# A minibinder for a Jatrophihabitans PH domain

The target is a PH (Pleckstrin Homology) domain-containing protein from Jatrophihabitans sp. GAS493.

Target sequence: MVCALTLFISISISKRRWSRIPTFVPAGGWGAVCVDARSRYAWRGMLLESSGLRLVTAKGMTVGTLSWRDIAETDVGAVTVANTVVSHVGLILTLKTGRTLQFLFPSPTTMMTYPSGLALRAASEIDRRRGAAIPSDFVWPQE

Starting binder: MKSIVELAVEEELEAIRRGIEAAGGNPLFLEGYRQLEEAFAKSPLEEQKKLIRAFYNYLEDNA

Co-folded model of the target and the binder:
């Protein structure tokens, strides 16, 4: 059982450790802390750049890259963490090879919950940058 | 029984409204939200996800 003080300390340590991710985001870019669900809660910074997606450590060291043209589809759905029965709403990327990548987006305030809005926002930001059309029948109001 | 994804997109729809109101209640964005809400109510889950993503792009483009 985790007491409230231990939980508060753990959240504070995680927030400090990952606080540098916004500083690695390039101008016009987008970034967030994420979890690679297929690597047993492996924490990463996700940086969306002009050429693609870059995964980094808390200190900004690159651990993987993916060009925009390698992505066939984005989706938001149920993501099960490897070696568990636990599912959260997350981002699912289908690569042109057929391989999938799955990410969760921790809340920046708690670092222990995974709000779906972050996954939906990440999917939107990825699609904007890779030039994918999002189907819509609506003409949204304009000035 | 709704899935976790169905519940999540419903919660996000409400969170979008609250965000527009908290930012000062821009009348253009509130009218866009009304149209989003109307379309959302008529749509299956897969279209609901796409509508929310399209609305994020709209907000970003007009911020």
């Amino acid at each position: 059982m985790v007491c409230a003080l231990t939980l508060f300390i753990s959240i504070s340590i995680s927030k400090r450790r990952w606080s540098r991710i916004p500083t690695f985001v390039p101008a016009g870019g987008w970034g967030a802390v994420c979890v690679d669900a297929r690597s047993r809660y492996a924490w990463r910074g996700m940086l969306l750049e002009s050429s693609g997606l870059r995964l980094v450590t808390a200190k900004g060291m690159t651990v993987g890259t993916l060009s925009w043209r390698d992505i066939a589809e984005t989706d938001v759905g149920a993501v099960t963490v490897a070696n568990t029965v636990v599912s959260h709403v997350g981002l699912i990327l289908t690569l042109k090879t057929g391989r999938t990548l799955q990410f969760l987006f921790p809340s920046p305030t708690t670092m222990m919950t995974y709000p779906s809005g972050l996954a939906l926002r990440a999917a939107s930001e990825i699609d904007r940058r890779r030039g994918a059309a999002i189907p819509s029948d609506f003409v949204w109001p304009q000035e | 029984m709704k899935s976790i994804v169905e519940l999540a997109v419903e919660e996000e729809l409400e969170a979008i409204r609250r965000g527009i109101e908290a930012a000062g209640g821009n009348p253009l964005f509130l009218e866009g939200y009304r149209q989003l809400e109307e379309a959302f109510a008529k749509s299956p889950l897969e279209e609901q996800k796409k509508l929310i993503r399209a609305f994020y792009n709209y907000l970003e483009d007009n911020a």

All structures and binding effects here are computed rather than measured, so they may be mistaken.

## Trial 1: Lys49→Met/Lys50→Arg

What does Lys49→Met/Lys50→Arg mean for binding, relative to the starting design, our first parent?

Binding is predicted to weaken, and the variant cannot be placed reliably on the target. In the parent's third helix, Lys49 forms a salt bridge with target Asp75 and a hydrogen bond to the Val76 backbone, while Lys50 rests against target Pro135. Methionine can make neither polar link, a plausible cost, though the arginine may also contribute. The parent stays.

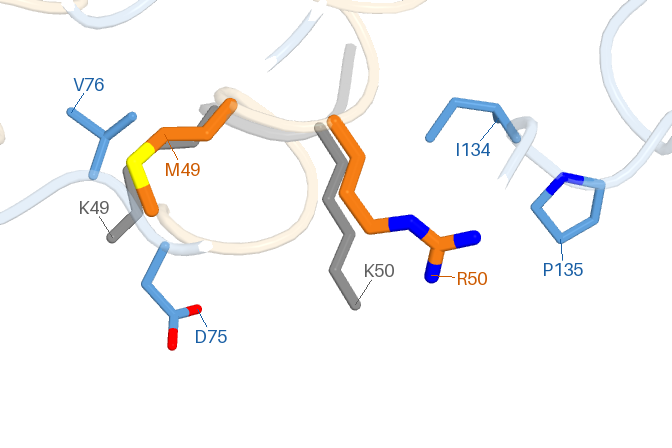
Lys49→Met/Lys50→Arg near target Asp75, Val76 and Pro135, with old side chains gray, new ones orange and target residues blue. The close-ups each come from a single predicted structure, whose polar contacts are dashed; some don't hold up in repeat predictions, and the text doesn't count them.

## Trial 2: Glu12→Val/Ile52→Tyr

Does Glu12→Val/Ile52→Tyr damage the interface?

Yes, predicted binding suffers, and no trustworthy binding arrangement emerges. The parent's Glu12, in the first helix, lies against target Gly117 and Leu120, and its Ile52, in the third, grazes the same leucine. Valine shortens one side chain while tyrosine enlarges the other, so either might spoil the fit. Neither is kept.

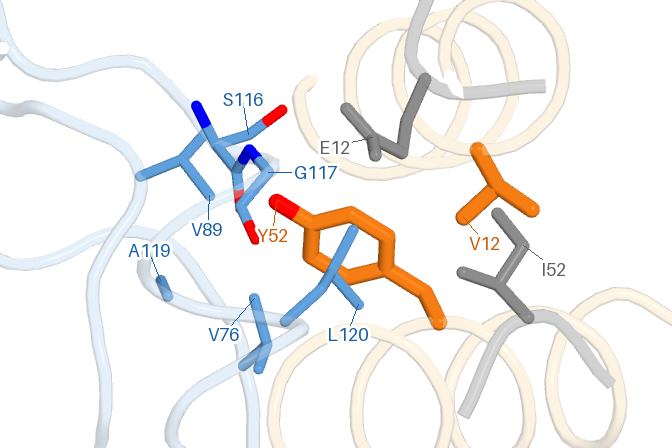
Glu12→Val/Ile52→Tyr laid onto the parent's pose, near target Ser116, Gly117 and Leu120.

## Trial 3: Asn57→Gln/Glu60→Ser

Is Asn57→Gln/Glu60→Ser favourable or unfavourable for binding?

It is predicted to be favourable. Both positions are in the binder's third helix. Asn57 hydrogen-bonds to target Ser124 and touches Arg128; the longer glutamine gives up that bond here but keeps Arg128 and reaches Ile134. Serine at 60 removes a negative charge close to target Glu125. Better reach and less repulsion could both help, and the pair enters the parent.

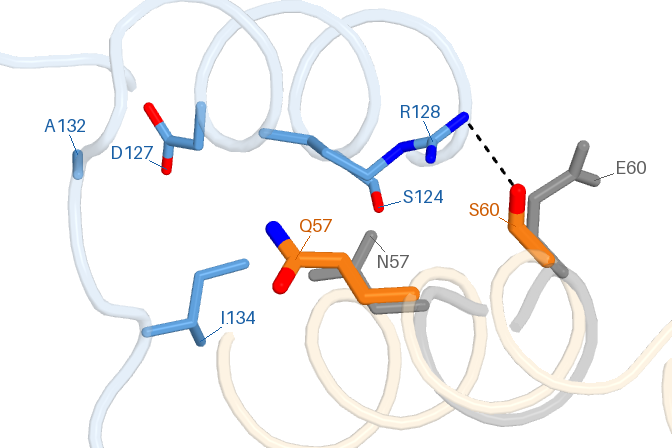
Asn57→Gln/Glu60→Ser beside target Ser124, Arg128 and Ile134.

## Trial 4: Leu36→Arg/Lys50→Arg

How does Leu36→Arg/Lys50→Arg affect binding?

Predicted binding falls sharply, leaving the binder's placement uncertain. The parent's Leu36, in the second helix, makes a hydrophobic contact with target Trp140, where a charged group may be hard to accommodate. Lys50 only brushes target Ile134 and Pro135, but Lys50→Arg also features in trial 1, so it cannot be assumed harmless. The parent is unchanged.

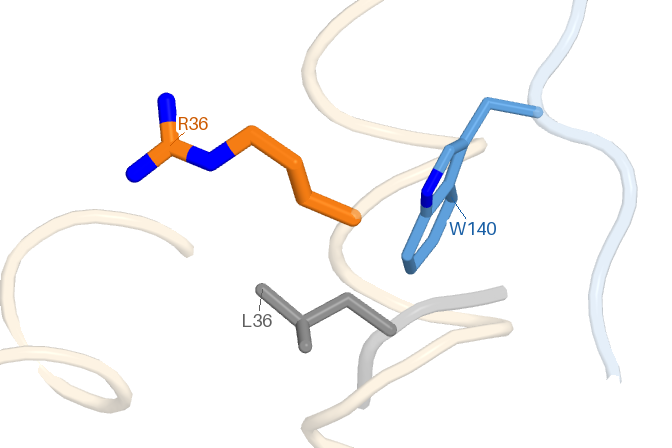
Leu36→Arg laid onto the parent's pose, beside target Trp140.

## Trial 5: Gln35→Met/Tyr58→Phe

Would Gln35→Met/Tyr58→Phe harm the interface?

No, it is expected to benefit binding. In the binder's second helix, Met35 retains glutamine's contact with target Pro141 and adds Phe138. In the third, Phe58 still sits against target Trp140 and Pro141, although tyrosine's hydrogen bond to the Pro141 backbone is gone. This aromatic, proline-rich loop seems to suit nonpolar partners. Both mutations are carried forward.

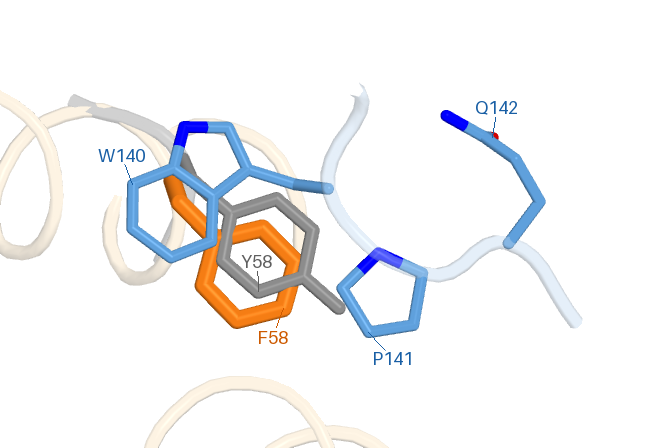
Tyr58→Phe beside target Trp140, Pro141 and Gln142.

## Trial 6: Met35→Gln/Ser60→Glu

Does Met35→Gln/Ser60→Glu work for or against binding?

The prediction goes against it. Both binder positions revert to their starting residues. Gln35 merely skims the target loop, losing methionine's close fit with Phe138 and Pro141. Glu60 gains a salt bridge with target Arg121 but again sits near the negative Glu125. The result supports retaining Met35 and Ser60, without showing which matters more.

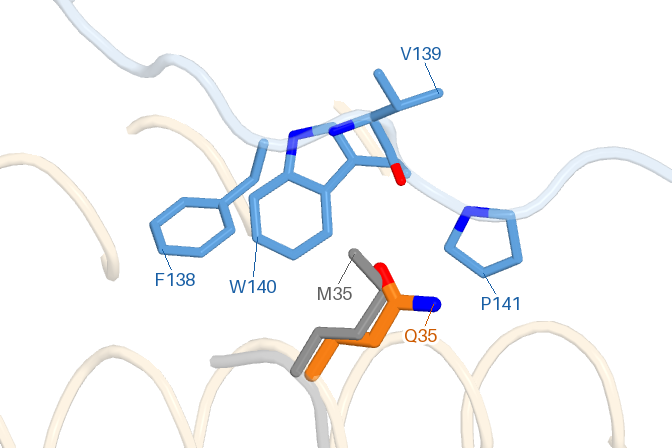
Met35→Gln beside target Phe138, Trp140 and Pro141.

## Trial 7: Leu51→Thr/Tyr56→Trp

What is the consequence of Leu51→Thr/Tyr56→Trp for binding?

Binding is predicted to be much weaker, with no dependable docked structure. In the parent's third helix, Leu51 meets target Phe138, and Tyr56 lies along target Leu120 and Arg121. Threonine offers less hydrophobic surface, and tryptophan may be too bulky against the target helix. Both mutations are dropped.

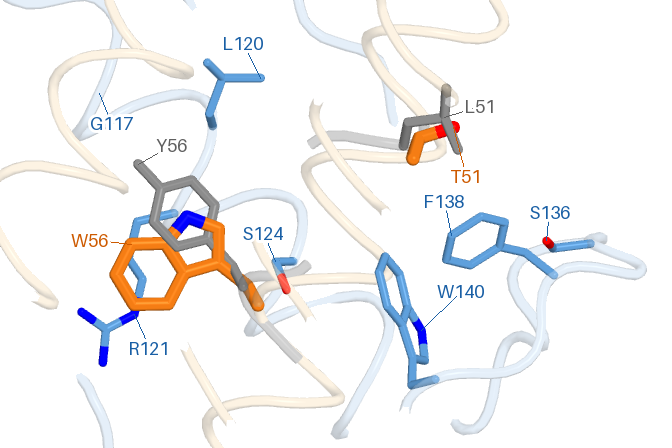
Leu51→Thr/Tyr56→Trp near target Leu120, Arg121 and Phe138.

## Trial 8: Ile4→Met/Lys49→Leu

Is the interface damaged by Ile4→Met/Lys49→Leu?

Yes, predicted binding suffers badly. Met4, in the binder's first helix, preserves isoleucine's contacts with target Ala78, Ser87, His88 and Val89. Leu49, however, loses the salt bridge to target Asp75 and the hydrogen bond to Val76, keeping only a slight touch on Val76 and Leu120. As in trial 1, losing the lysine is the likelier cause. The parent stands.

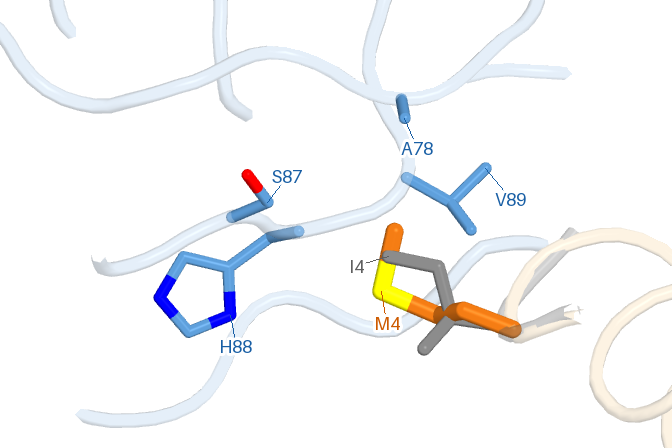
Ile4→Met among target Ala78, Ser87, His88 and Val89.

## Trial 9: Glu12→Leu

Is Glu12→Leu favourable or unfavourable?

It is predicted to be strongly unfavourable, and the complex can no longer be modelled with confidence. This lone mutation shows that binder position 12 matters, and suggests that valine there contributes to the result of trial 2. Glutamate lies against target Gly117 and Leu120 without a salt bridge, so its contacts do not explain why leucine fares so poorly. Glu12 stays.

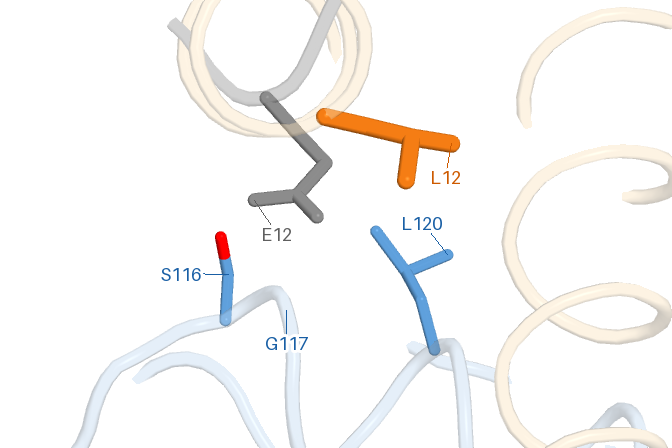
Glu12→Leu laid onto the parent's pose, near target Ser116, Gly117 and Leu120.

## Trial 10: Ala8→Gln/Gln57→Glu

What happens to binding with Ala8→Gln/Gln57→Glu?

Predicted binding is essentially unaltered. In the binder's first helix, Gln8 reaches further than alanine, contacting target Val89 and hydrogen-bonding with Ser116, but nearby Ile4 loses target Ala78, Ser87 and His88. Glu57 gives up the hydrogen bond that this parent's Gln57 makes to the target Ser124 backbone, and loosens against Arg128 and Ile134. Gains and losses may cancel, and the parent is retained.

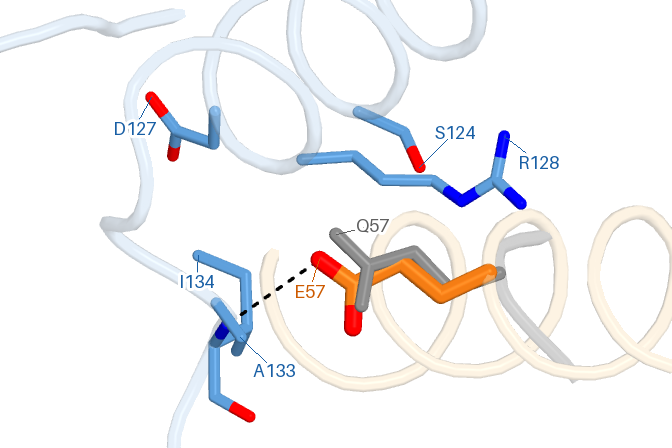
Gln57→Glu near target Ser124, Arg128 and Ile134.

## Trial 11: Glu47→Arg/Tyr56→Leu

Does Glu47→Arg/Tyr56→Leu hurt the interface?

No, predicted binding improves. Glu47, in the binder's third helix, has no lasting target contact, whereas arginine brings a positive charge within light touch of target Asp137 and Pro135. Leu56 lies against target Arg121 and Ser124, where tyrosine meets Leu120 and Arg121. Complementary charge and a more compact side chain are both plausible benefits. The pair joins the parent.

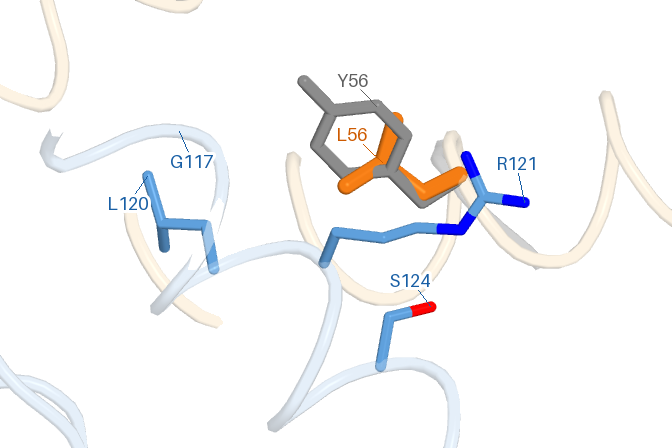
Tyr56→Leu beside target Leu120, Arg121 and Ser124.

## Trial 12: Ala8→Val/Leu51→Tyr

Does Ala8→Val/Leu51→Tyr favour or disfavour binding?

It heavily disfavours predicted binding, and the binder finds no convincing position. The parent's Ala8 touches target Val89, and its Leu51 lightly meets target Pro135, Phe138 and Trp140. Since trial 10 accommodates glutamine at 8, size alone is a poor explanation there. Valine's branching near the backbone may suit the helix badly, or tyrosine may crowd the target loop. Neither is adopted.

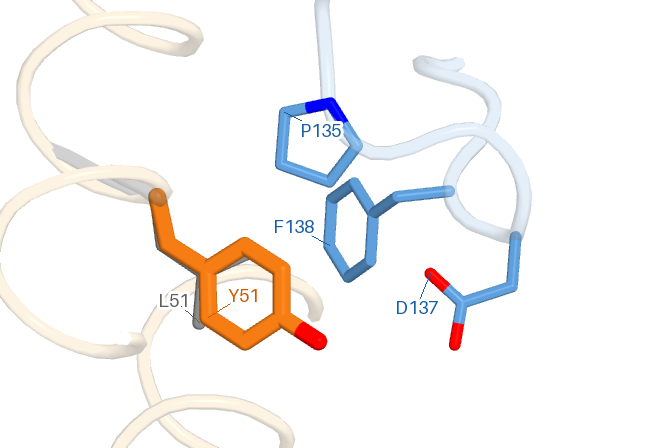
Leu51→Tyr near target Pro135, Asp137 and Phe138.

## Trial 13: Ile4→Met/Lys49→Phe

How does binding respond to Ile4→Met/Lys49→Phe?

A large reduction is predicted. The binder's Phe49 lies against target Val76, Gly77 and Val89 but loses lysine's salt bridge and hydrogen bond. Met4 now only grazes target His88, and other first-helix contacts shift. Nonpolar contact apparently cannot replace the link to target Asp75, although every replacement of Lys49 comes with a second mutation. The parent remains.

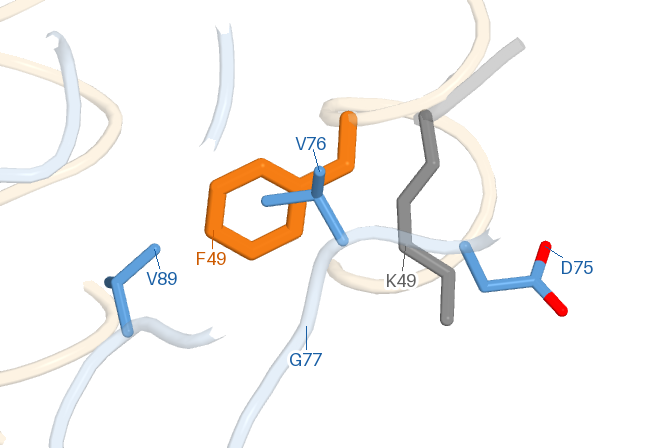
Lys49→Phe near target Asp75, Val76, Gly77 and Val89.

## Trial 14: Lys50→Val/Ser60→Gln

Will Lys50→Val/Ser60→Gln damage the interface?

Yes, binding is expected to suffer greatly. The binder's Val50 keeps lysine's contact with target Pro135. Gln60 trades serine's hydrogen bond to target Arg128 for one to Arg121, and binder Leu56 loses its contact with that arginine. A longer residue at 60 may disturb this patch, which would also fit trial 6, but these modest changes hardly explain so large a drop. Both mutations are discarded.

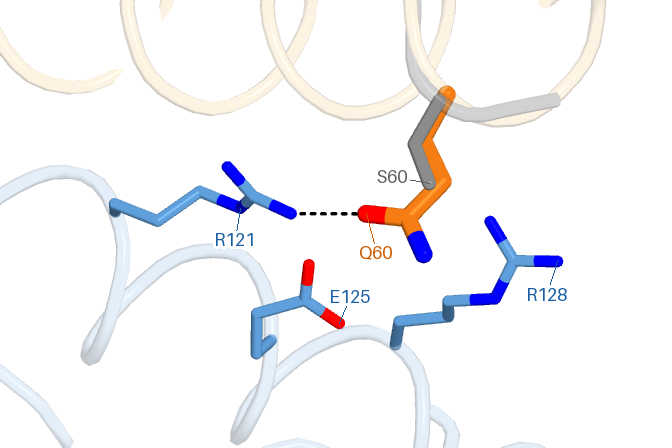
Ser60→Gln near target Arg121, Glu125 and Arg128.

## Trial 15: Leu56→Met/Phe58→Arg

Is Leu56→Met/Phe58→Arg good or bad for binding?

It is predicted to be unfavourable. The binder's Met56 keeps target Arg121 and Ser124 and adds Leu120. Arg58 keeps target Trp140 but loses Pro141, while binder Leu28, Leu36 and Ala39 each lose a contact with the same loop. Replacing an aromatic ring with a charge probably unsettles this hydrophobic cluster, though methionine's effect is not isolated. The parent is kept.

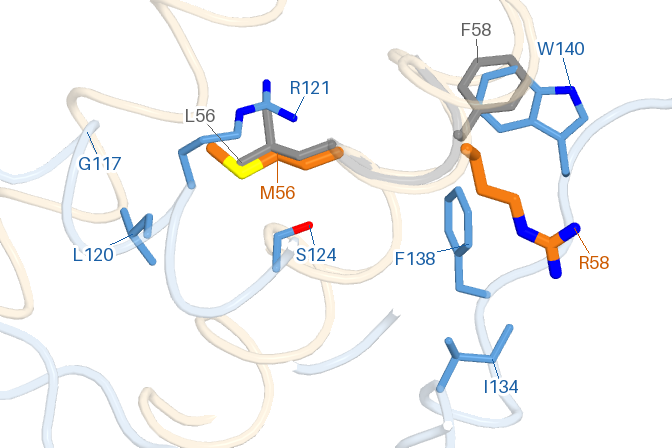
Leu56→Met/Phe58→Arg near target Leu120, Arg121, Ser124 and Trp140.

## Trial 16: Phe29→Leu

What effect does Phe29→Leu have on binding?

Binding is predicted to strengthen. Neither residue at this position in the binder's second helix makes a persistent target contact, so the contacts offer no explanation. An indirect effect on how the binder's helices settle is possible. Leu29 becomes part of the parent.

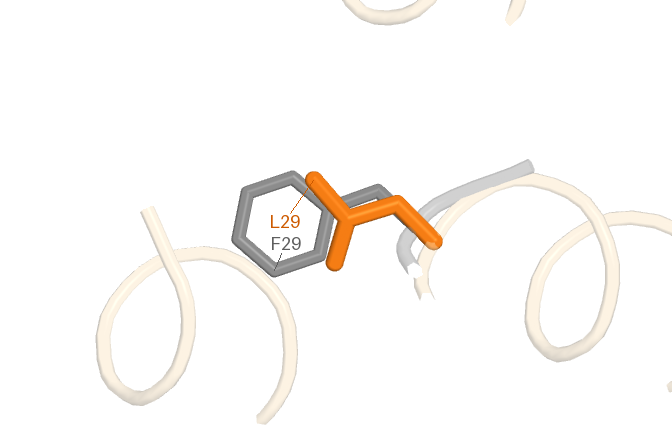
Phe29→Leu, with no target residue close enough to be drawn.

## Trial 17: Glu31→Tyr/Gln57→Asp

Does the interface suffer from Glu31→Tyr/Gln57→Asp?

Yes, predicted binding is far weaker. Tyr31, in the binder's second helix, touches target Pro141 just as glutamate does. Asp57 gains a salt bridge with target Arg128 but loses glutamine's hydrogen bonds with Ser124 and Arg128, and binder Leu56 loses Ser124. Given the neutral result with Glu57 in trial 10, shorter reach is a likelier problem than charge, though tyrosine could also be responsible. Neither mutation is kept.

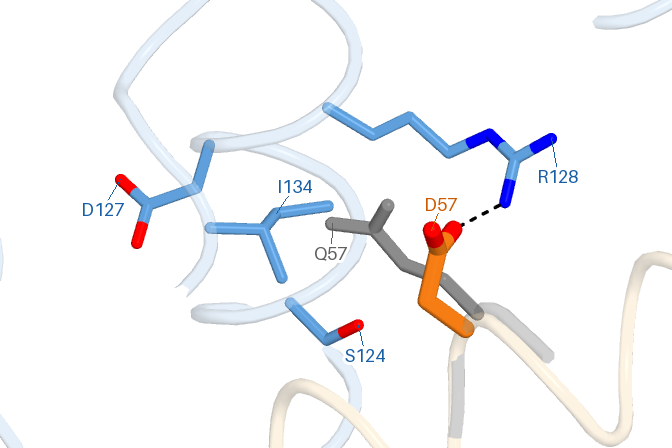
Gln57→Asp near target Ser124, Asp127, Arg128 and Ile134.

## The resulting design

The best design is the parent from trial 16, carrying Phe29→Leu/Gln35→Met/Glu47→Arg/Tyr56→Leu/Asn57→Gln/Tyr58→Phe/Glu60→Ser. It is predicted to bind far better than the starting design, with a confidently modelled interface.

Final binder: MKSIVELAVEEELEAIRRGIEAAGGNPLLLEGYRMLEEAFAKSPLERQKKLIRAFLQFLSDNA

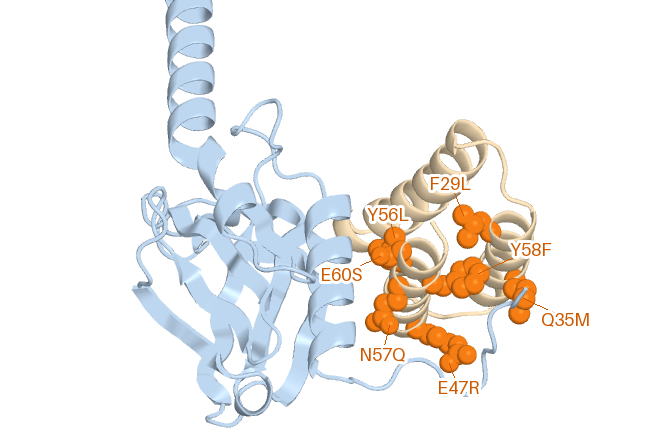
The whole final complex, with the target pale blue, the binder pale orange and side chains that differ from the start as orange spheres.

## What this target wants from a binder

The predictions favour nonpolar side chains around the target's Phe138, Trp140 and Pro141, supplied by binder Met35, Leu36, Ala39, Leu51, Phe55 and Phe58. On the target's strands, binder Ile4, Val5 and Ala8 cover the patch around Ala78 and Val89.

They also favour opposite charges at the target's acidic and basic sites. Binder Lys49 pairs with target Asp75 and hydrogen-bonds to the Val76 backbone. In the final model, binder Arg47, Arg53 and Asp61 pair with target Asp137, Asp127 and Arg128, respectively. Along the target helix from Leu120 to Arg128, the preferred binder has a compact hydrophobic Leu56, a neutral hydrogen-bonding Gln57 and a small Ser60.

The predictions discourage nonpolar replacements for binder Glu12 or Lys49, arginine at 36 or 58, and longer side chains at 60. Variants that alter binder Lys50 or Leu51 also fare poorly. Only Glu12→Leu and Phe29→Leu are tested alone, so the other preferences are inferences, and a new salt bridge is no guarantee of better predicted binding.